Researcher: The target is a bacterial 2-amino-4-hydroxy-6-hydroxymethyldihydropteridine diphosphokinase, with this sequence: MNRVVVGIGSNTADRDKRMAAAVDYFSASFSDVVVSSIYETLEWSGRYAPYLNCVAEGLTYRPIEEITDELKQYEIDNGRTPEMKLTGAVTIDMDIVLWNDEVIRPVDMEREYFRRGYDQLNGSSR

The starting binder is an antibody Fv: VH: EVQLQQSGAELARPGASVKLSCKASGYTFTSYNTQWVKQRPGQGLEWIGAIYIIYGDTRYIQNFKGKATLTADKSSSTAYMQLSSLASEDSAVYYCARLALENGEVSIDYWGQGTSVTVSS VL: DIVMTQSPASLSMAIGEKVTIRCITSTDIDTNFNWYQQKPGEPPKLLISEASFLAPGVPSRFSSSGYGTDFVFTIENMLSEDVADYYCLQIHIAPVTFGGGTKLEIK

The two are predicted to dock like this:
């Protein structure tokens, strides 16, 4: 079984609904799911709308490549377009930050949008 | 003043192990992640791995899994890298460095002076 | 692993000329990108973080631009003190990877 830790974020007007749907999707896709609270962060450059974020952890026997592809497809299916990227609008992001004991995304490990949620879950870490 | 003070040069025989140290000062050691980088003479920079001290996590590039072991001692603010089964290709300067978020920017901002490891038959 | 293709591998420039170094990444890394200078016998020195922000104390003749996969580093009005090796670095996805380096010399 592989441990997967995902950062989830949205900064669009419907971000409450986007976050809830993404958490439901994650919970249906993995076993032993634990999710942080949903919290607001300022976009780090100061140029775009504030995000809602959370961190979700689950277990899977599938390889990281398969999970990466599925999460990317979820983003596409849920309105992620080149046009929105140009405006800084993010309907939904779901990024693998840790896989088992390994850090996949070093920058996210430093940012409040991930650290706040991960710290909430850290007490259940193996 | 942020400083990373590395241990002194090492001369080793093939097959031996060495343990390099990197003592941090001028910042809260446990709040930052420590990176390790290799540079062979006249060659470019090669990332070895990192230790994420606050979480206890590590990450290695594939070529260094089994070769390098990263640890830290929080009480002495010191990061360590052990290199095992030394061979001639392990002869290099080894740097430790800090990954940090400063003023909204993430970077590897401060580097130790480097430790030279020479493996000779 | 993200491949960092840095060019040119070496460059000879006269004092006062404009230096351009390019780094192409194998995948989109947003702005999670740093530039370093290294002089002989010294550790690397951070010049530019997040693809465009000058580190403290770095002269304004240094600059960088880029987003995603295509990054450009520039020195306006080269000085003799700029003779060094230069490296790009991505920190977006582990393992962290460096470009192959550019040796900058005076013509």
């Amino acid at each position: 079984m592989n441990r997967v830790v995902v950062g989830i974020g949205s900064n669009t007007a419907d971000r409450d609904k986007r976050m809830a749907a993404a958490v439901d999707y994650f919970s249906a896709s993995f076993s032993d799911v634990v999710v942080s609270s949903i919290y607001e962060t300022l976009e780090w450059s100061g140029r775009y709308a504030p995000y809602l974020n959370c961190v979700a952890e689950g277990l899977t026997y599938r390889p990281i490549e398969e999970i990466t592809d599925e999460l990317k497809q979820y983003e596409i299916d849920n309105g992620r377009t080149p046009e929105m990227k140009l405006t800084g609008a993010v309907t939904i992001d779901m990024d693998i930050v840790l896989w088992n004991d390994e850090v996949i995304r070093p920058v996210d490990m430093e940012r409040e949008y991930f650290r706040r949620g991960y710290d909430q879950l850290n007490g259940s870490s193996r | 003043e942020v400083q990373l003070q590395q241990s002194g040069a090492e001369l080793a025989r093939p097959g031996a192990s060495v343990k390099l140290s990197c003592k941090a000062s001028g910042y809260t050691f446990t709040s930052y992640n420590t990176q390790w980088v290799k540079q062979r003479p006249g060659q470019g920079l090669e990332w070895i791995g990192a230790i994420y001290i606050i979480y206890g996590d590590t990450r290695y590039i594939q070529n260094f899994k089994g070769k390098a072991t990263l640890t830290a001692d929080k009480s002495s603010s010191t990061a360590y890298m052990q290199l095992s089964s030394l061979a001639s290709e392990d002869s290099a300067v080894y740097y430790c460095a800090r990954l940090a978020l400063e003023n909204g920017e993430v970077s590897i901002d401060y580097w130790g002076q480097g430790t030279s490891v020479t493996v000779s038959s | 692993d993200i491949v960092m293709t840095q060019s040119p591998a070496s460059l000879s420039m006269a004092i006062g000329e404009k230096v351009t170094i390019r780094c192409i990444t194998s995948t989109d890394i947003d702005t999670n990108f740093n530039w370093y200078q290294q002089k002989p016998g010294e550790p690397p020195k951070l010049l530019i973080s997040e693809a465009s922000f000058l580190a403290p104390g770095v002269p304004s003749r240094f600059s960088s631009s880029g987003y995603g996969t295509d990054f450009v580093f520039t020195i306006e009005n080269m000085l003799s003190e700029d003779v060094a090796d230069y490296y790009c670095l991505q920190i977006h996805i582990a393992p962290v990877t460096f470009g192959g380096g550019t040796k900058l010399e005076i013509k």

Where do they meet?

Modeller: Mainly along target residues 101 to 119, where a loop leads into helical segments. Val103, Ile104, Pro106, Val107, Met109 and Tyr118 offer hydrophobic surface among the charges of Asp101, Glu102, Glu110, Arg111, Arg115 and Asp119. Target Lys85 also takes part. I call antibody residues heavy or light, numbered sequentially along each chain, and all other residues are the target's. Every structure and binding outcome here is computed, and none is measured.

Researcher: What does heavy p.Ile54Ala + heavy p.Leu101Met do?

Modeller: It is predicted to destabilize the complex greatly, so the starting design remains the running best. Heavy Ile54 in CDR-H2 only grazes Arg115, while heavy Leu101 in CDR-H3 rests against Glu110. The mutant has no reliable modelled pose, so I cannot describe its contacts or blame either mutation.

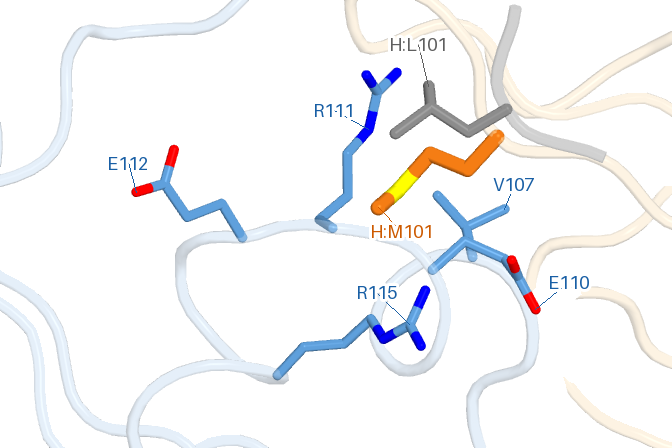
Heavy p.Leu101Met overlaid on the earlier design's pose near Glu110 and Arg111, with the old side chain gray, the new one orange and target residues blue. Here and below, any dashes link polar atoms that lie close in one sampled model; the text follows the consensus of the predictions, so the two can differ.

Researcher: How about heavy p.Ile54Thr + heavy p.Glu105Arg?

Modeller: This pair is predicted to stabilize the complex and becomes the running best. Threonine's hydroxyl turns the glancing contact with Arg115 into a hydrogen bond. In CDR-H3, heavy Glu105 hardly reaches Arg111, whereas arginine lies against Trp44, and aromatic rings are good partners for its flat, charged end. Either mutation could account for the gain.

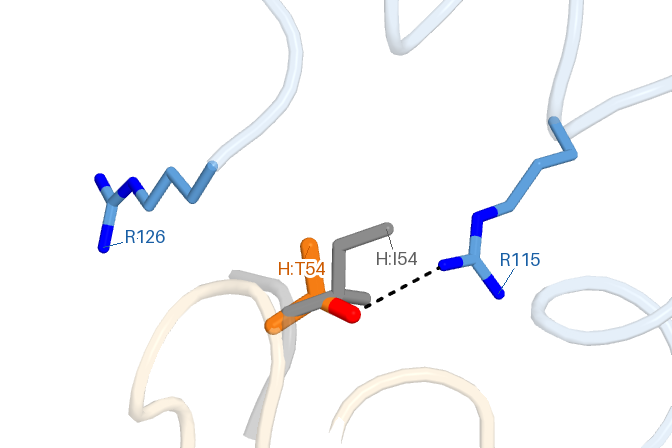
Heavy p.Ile54Thr with target Arg115 and Arg126.

Researcher: And light p.Thr31Ser + light p.Ala94Thr?

Modeller: The prediction is a more stable complex, so both are carried forward. Light position 31 in CDR-L1 makes no lasting contact with either side chain. In CDR-L3, light Thr94 keeps alanine's backbone hydrogen bond with Ile104 and its packing on Pro106, and adds hydrogen bonds to the backbone of Val103 and Ile104. Light Asp30 also gains a salt bridge to Lys85. A small hydroxyl side chain plausibly suits this exposed loop backbone, though the serine may contribute indirectly.

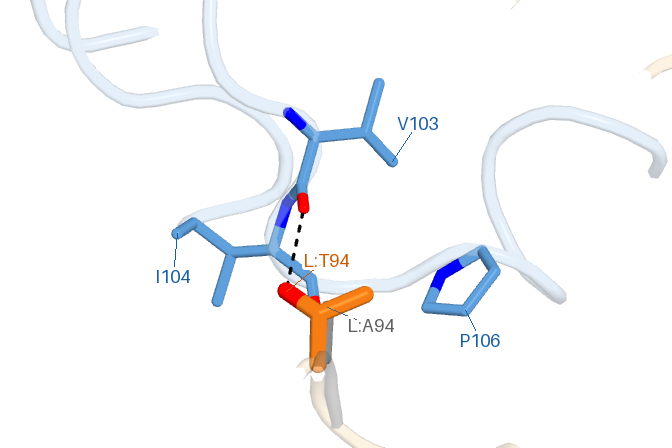
Light p.Ala94Thr with target Val103, Ile104 and Pro106.

Researcher: What happens with heavy p.Leu101Lys + light p.Asp28Gly?

Modeller: A large destabilization is predicted, and neither is kept. Lysine gives up leucine's packing on Glu110 and only skims Glu110, Arg111 and Glu112, with no salt bridge despite the nearby acids. Glycine in CDR-L1 removes a salt bridge to Lys85, and heavy Tyr55 loses contact with Met109. Any of these losses could matter.

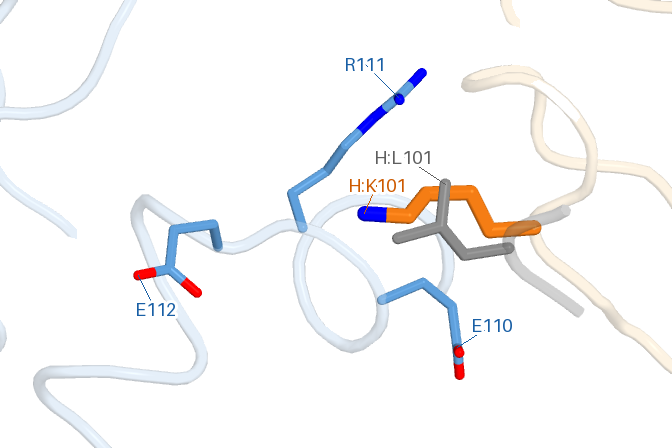
Heavy p.Leu101Lys with target Glu110, Arg111 and Glu112.

Researcher: What about light p.Glu50Tyr alone?

Modeller: Predicted stability is essentially unchanged, and the running best stands. This CDR-L2 position trades a salt bridge with Arg111 for packing against Trp44. I infer that the aromatic contact roughly repays the lost charge pair.

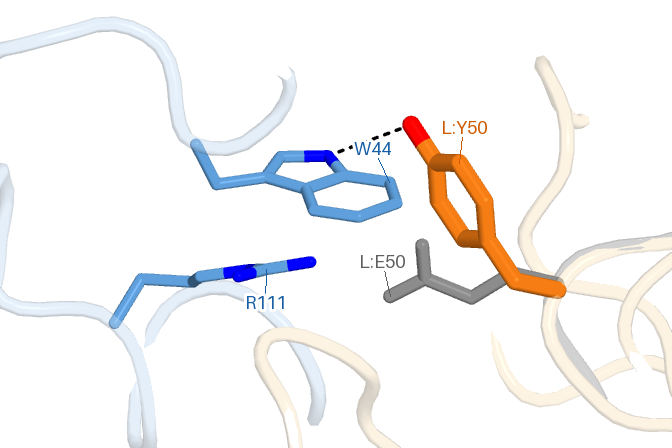
Light p.Glu50Tyr with target Trp44 and Arg111.

Researcher: How does light p.His92Gln fare?

Modeller: It is predicted to destabilize the complex, so histidine stays. Both side chains at this CDR-L3 position only brush Ile104, Arg105 and Pro106, and the contacts do not explain the difference.

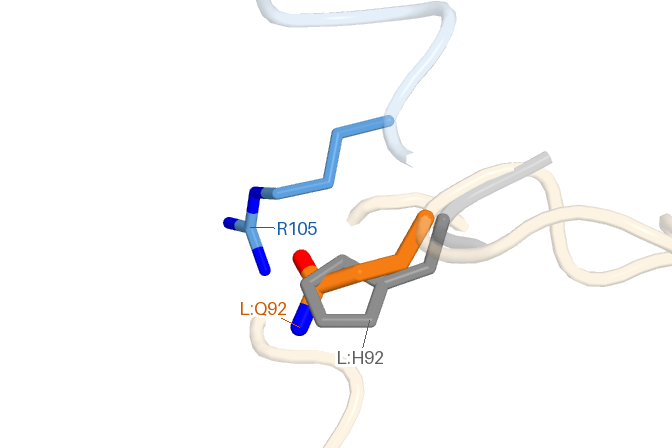
Light p.His92Gln with target Arg105.

Researcher: And heavy p.Asp57Leu?

Modeller: This mutation is predicted to stabilize the complex greatly, giving a new running best. Heavy Asp57 in CDR-H2 lies against target Asp101, putting two negative charges close together. Leucine keeps the packing without the charge. Relief of that repulsion is the likely reason, and a nonpolar side chain may also suit the nearby Leu98 and Val103.

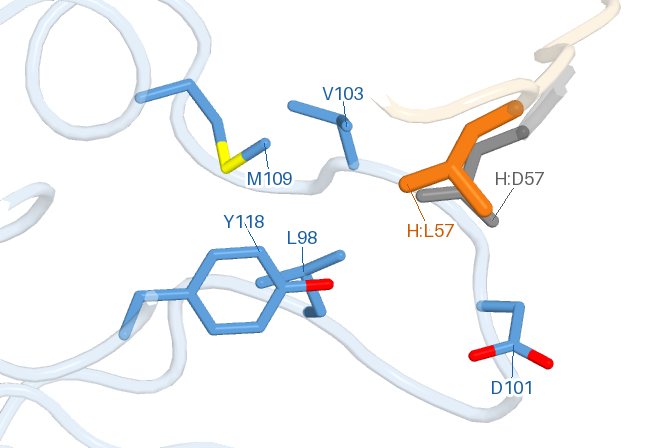
Heavy p.Asp57Leu with target Leu98, Asp101, Val103, Met109 and Tyr118.

Researcher: What comes of heavy p.Tyr55Glu + heavy p.Leu99Ile?

Modeller: The complex is predicted to be less stable, and the pair is dropped. Heavy Tyr55 in CDR-H2 packs against Met109 and Tyr118 and hydrogen bonds to Asp119. Glutamate keeps Met109 and forms salt bridges with Arg115 and Arg126, but loses Tyr118 and Asp119. In CDR-H3, heavy Leu99 sits against Glu110, which the differently branched isoleucine scarcely touches. The new charge pairs apparently cannot cover the combined losses.

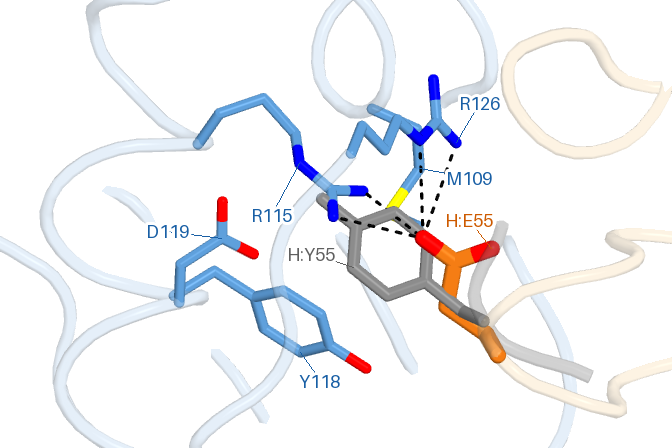
Heavy p.Tyr55Glu with target Met109, Arg115, Tyr118, Asp119 and Arg126.

Researcher: What of light p.Ile91Gly + light p.Thr94His?

Modeller: Together they are predicted to destabilize the complex severely, so the running best holds. Light Ile91 in CDR-L3 covers Val107, and glycine has no side chain to do that. Histidine packs on Val103 and Pro106 and preserves the backbone bond with Ile104, but lacks threonine's hydrogen bond to the Val103 backbone. Lost hydrophobic cover and the lost bond may both contribute.

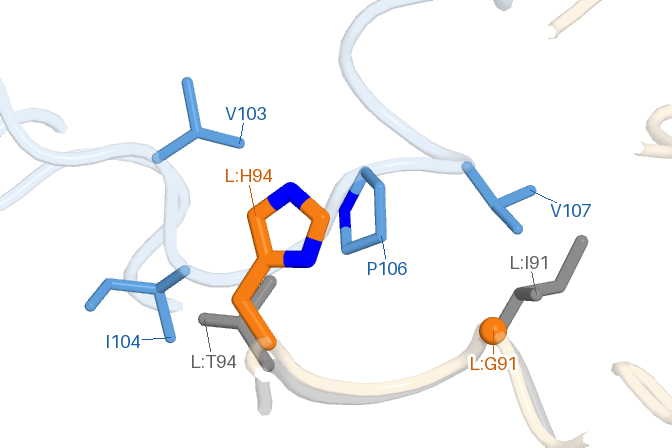
Light p.Thr94His and light p.Ile91Gly with target Val103, Ile104, Pro106 and Val107.

Researcher: And heavy p.Tyr55Phe + light p.Asp28Arg?

Modeller: Predicted stability falls sharply, and neither mutation is adopted. Phenylalanine packs against Met109, Arg115 and Tyr118 but has no hydroxyl for Asp119. Arginine replaces an acidic partner of Lys85 with a positive charge and finds no steady contact. Both designs that remove light Asp28 fare very poorly, which suggests its salt bridge matters, although each carries another mutation.

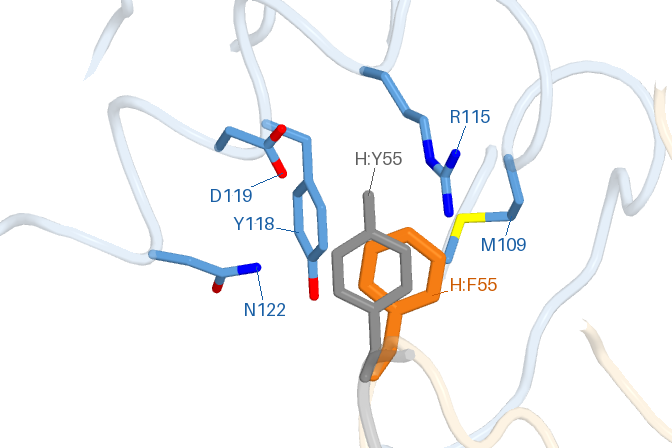
Heavy p.Tyr55Phe with target Met109, Arg115, Tyr118 and Asp119.

Researcher: What does heavy p.Tyr52Asn + light p.Glu50His give?

Modeller: A predicted destabilization, which leaves the running best in place. Heavy Tyr52 in CDR-H2 rests on Val103, while the smaller asparagine merely grazes Met109 and Glu110. Histidine exchanges the Arg111 salt bridge for packing on Trp44, which heavy Arg105 also contacts here. Tyrosine makes that exchange at light position 50 without apparent cost, so I suspect the loss of heavy Tyr52, though histidine need not behave like tyrosine.

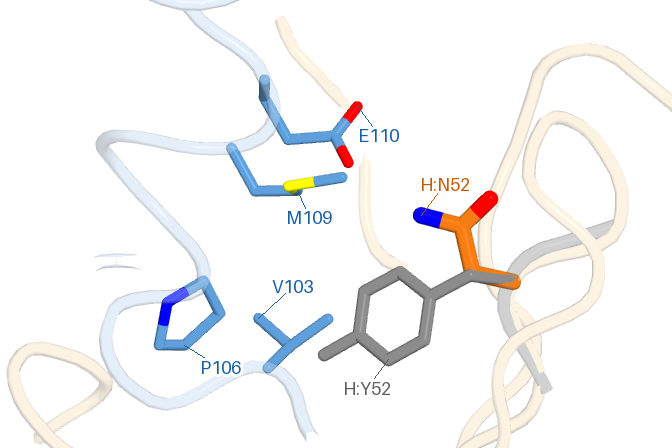
Heavy p.Tyr52Asn with target Val103, Pro106, Met109 and Glu110.

Researcher: How about heavy p.Gly104Asp?

Modeller: It is predicted to leave stability about the same and is not carried forward. This CDR-H3 position keeps its backbone hydrogen bond to Arg111 and adds a salt bridge to it. The extra contact brings no evident benefit, perhaps because pairing exposed charges barely repays the cost of stripping away their water.

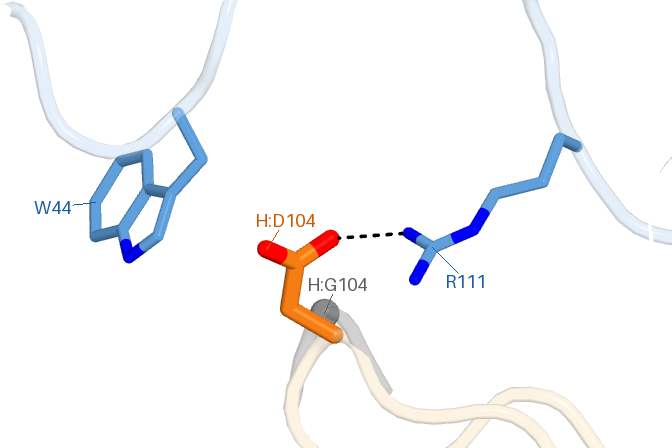
Heavy p.Gly104Asp with target Trp44 and Arg111.

Researcher: And heavy p.Val106His + light p.Asp30Tyr?

Modeller: The model predicts strong destabilization, so both are set aside. Heavy Val106 in CDR-H3 fits against Val107 and Glu110. Histidine keeps Val107 but shifts from Glu110 to Arg111, forming a hydrogen bond there, and heavy Leu101 loses Glu110 too. In CDR-L1, tyrosine packs on Lys85 and hydrogen bonds to Arg80 in place of the Lys85 salt bridge. Heavy Tyr52 and heavy Leu57 gain contacts with Pro106 and Val103, respectively. The lost packing and charge pair seem to outweigh all these additions.

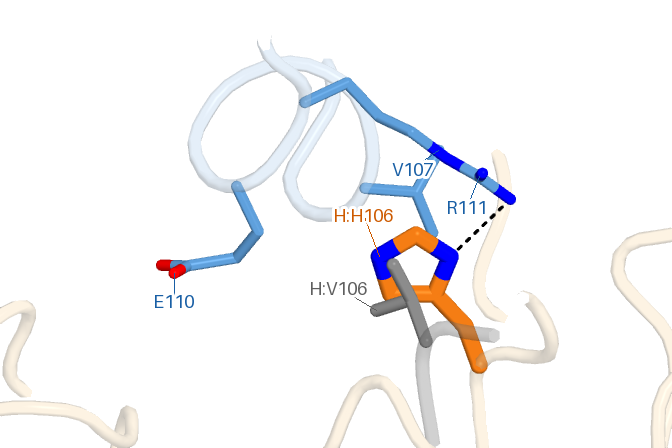
Heavy p.Val106His with target Val107, Glu110 and Arg111.

Researcher: What happens with heavy p.Tyr55Trp + light p.Glu50Tyr?

Modeller: This design is predicted to destabilize the complex and is not kept. Tryptophan packs against Met109, Arg115 and Tyr118 but misses the hydrogen bond to Asp119. Light Tyr50 gives up Arg111 to pack on and hydrogen bond with Trp44, which heavy Arg105 also touches. Since light p.Glu50Tyr alone is about neutral, tryptophan is the likelier cause, possibly because extra ring surface cannot replace the hydroxyl's bond.

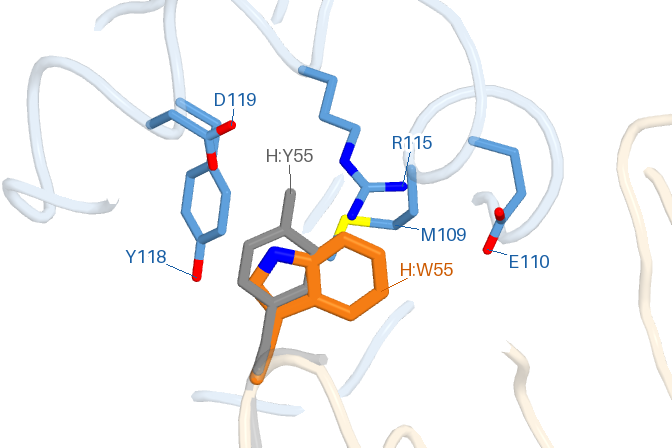
Heavy p.Tyr55Trp with target Met109, Arg115, Tyr118 and Asp119.

Researcher: What about light p.Ile93Glu + light p.Thr94Ala?

Modeller: Stability is predicted to drop, and the running best is unchanged. Light Ile93 in CDR-L3 lies against Ile104 and Arg105, whereas glutamate makes only fleeting contacts and no salt bridge with that arginine. Alanine retains the backbone bond with Ile104 but loses the Val103 bond and the Pro106 packing. Both mutations appear to loosen the hold on this loop.

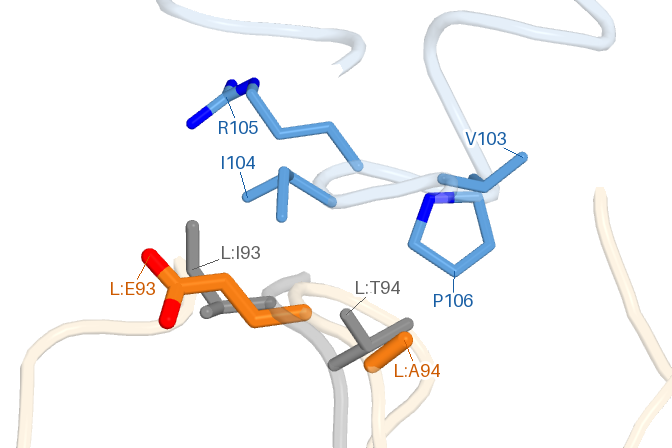
Light p.Thr94Ala and light p.Ile93Glu with target Val103, Ile104, Arg105 and Pro106.

Researcher: And heavy p.Tyr52Lys + heavy p.Tyr55Glu?

Modeller: These are predicted to destabilize the complex, so both tyrosines stay. Lysine leaves Val103 for a salt bridge with Glu110, but sits near the like charge of Arg115. Glutamate pairs with Arg115 while losing Met109, Tyr118 and Asp119. Heavy Leu57 gains packing on Leu98 and Val103, but three contacts vanish elsewhere: heavy Asn33 with Glu110, heavy Lys65 with Glu102, and light Ile93 with Ile104. Charge pairs seem a poor substitute for these rings.

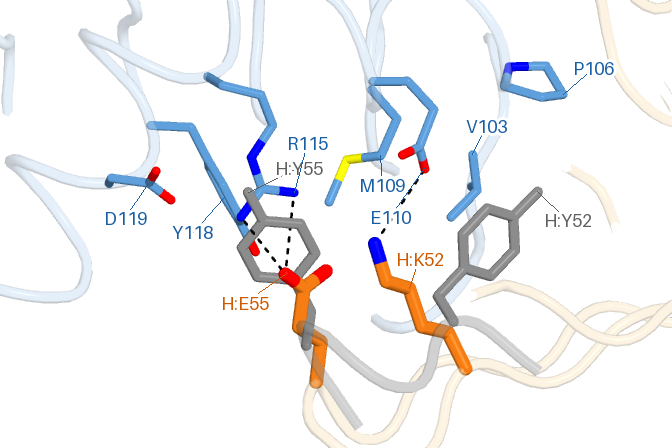
Heavy p.Tyr55Glu and heavy p.Tyr52Lys with target Val103, Met109, Glu110, Arg115, Tyr118 and Asp119.

Researcher: Which design is best overall?

Modeller: The one carrying heavy p.Ile54Thr + heavy p.Asp57Leu + heavy p.Glu105Arg + light p.Thr31Ser + light p.Ala94Thr. It is predicted to form a much more stable complex than the starting design, with a confidently modelled interface. The contacts first seen for heavy Thr54 and heavy Arg105 are not steady in this model, so their roles remain uncertain.

Its sequence is: VH: EVQLQQSGAELARPGASVKLSCKASGYTFTSYNTQWVKQRPGQGLEWIGAIYITYGLTRYIQNFKGKATLTADKSSSTAYMQLSSLASEDSAVYYCARLALENGRVSIDYWGQGTSVTVSS VL: DIVMTQSPASLSMAIGEKVTIRCITSTDIDSNFNWYQQKPGEPPKLLISEASFLAPGVPSRFSSSGYGTDFVFTIENMLSEDVADYYCLQIHITPVTFGGGTKLEIK

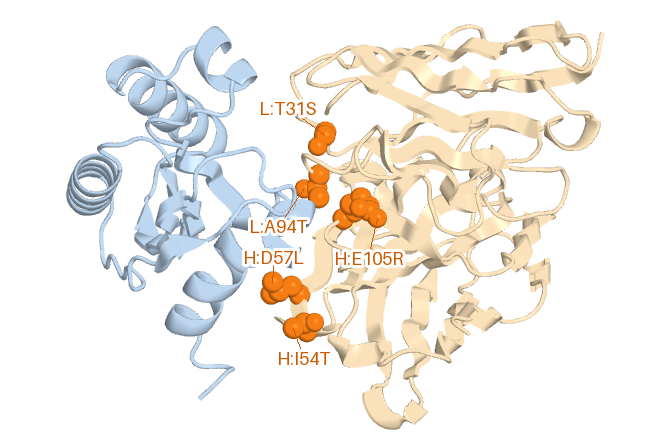
The whole final complex, with the target pale blue, the binder pale orange and side chains that differ from the start as orange spheres.

Researcher: What does this target want from a binder?

Modeller: The clearest preference in the predictions is for an uncharged, hydrophobic side chain at heavy 57, beside Asp101. They also favor tyrosine at heavy 52 over Val103 and at heavy 55, where the ring meets Met109 and Tyr118 and the hydroxyl reaches Asp119. Aliphatic side chains at heavy 99, 101 and 106 and light 91 and 93 cover Ile104, Val107 and Glu110. Threonine at light 94 bonds to the loop backbone, and histidine is preferred to glutamine at light 92. Acids at light 28 and 30 pair with Lys85. Most of these preferences rest on paired mutations, so they are less certain individually. Heavy Asn33 at Glu110, and heavy Arg59 and heavy Lys65 at Glu102, supply further polar contacts but are never varied.

The predictions argue against placing an acid beside Asp101, removing hydrophobic cover, or trading the tyrosines for charges. Around Arg111, neither adding a salt bridge nor swapping one for tyrosine packing changes predicted stability much.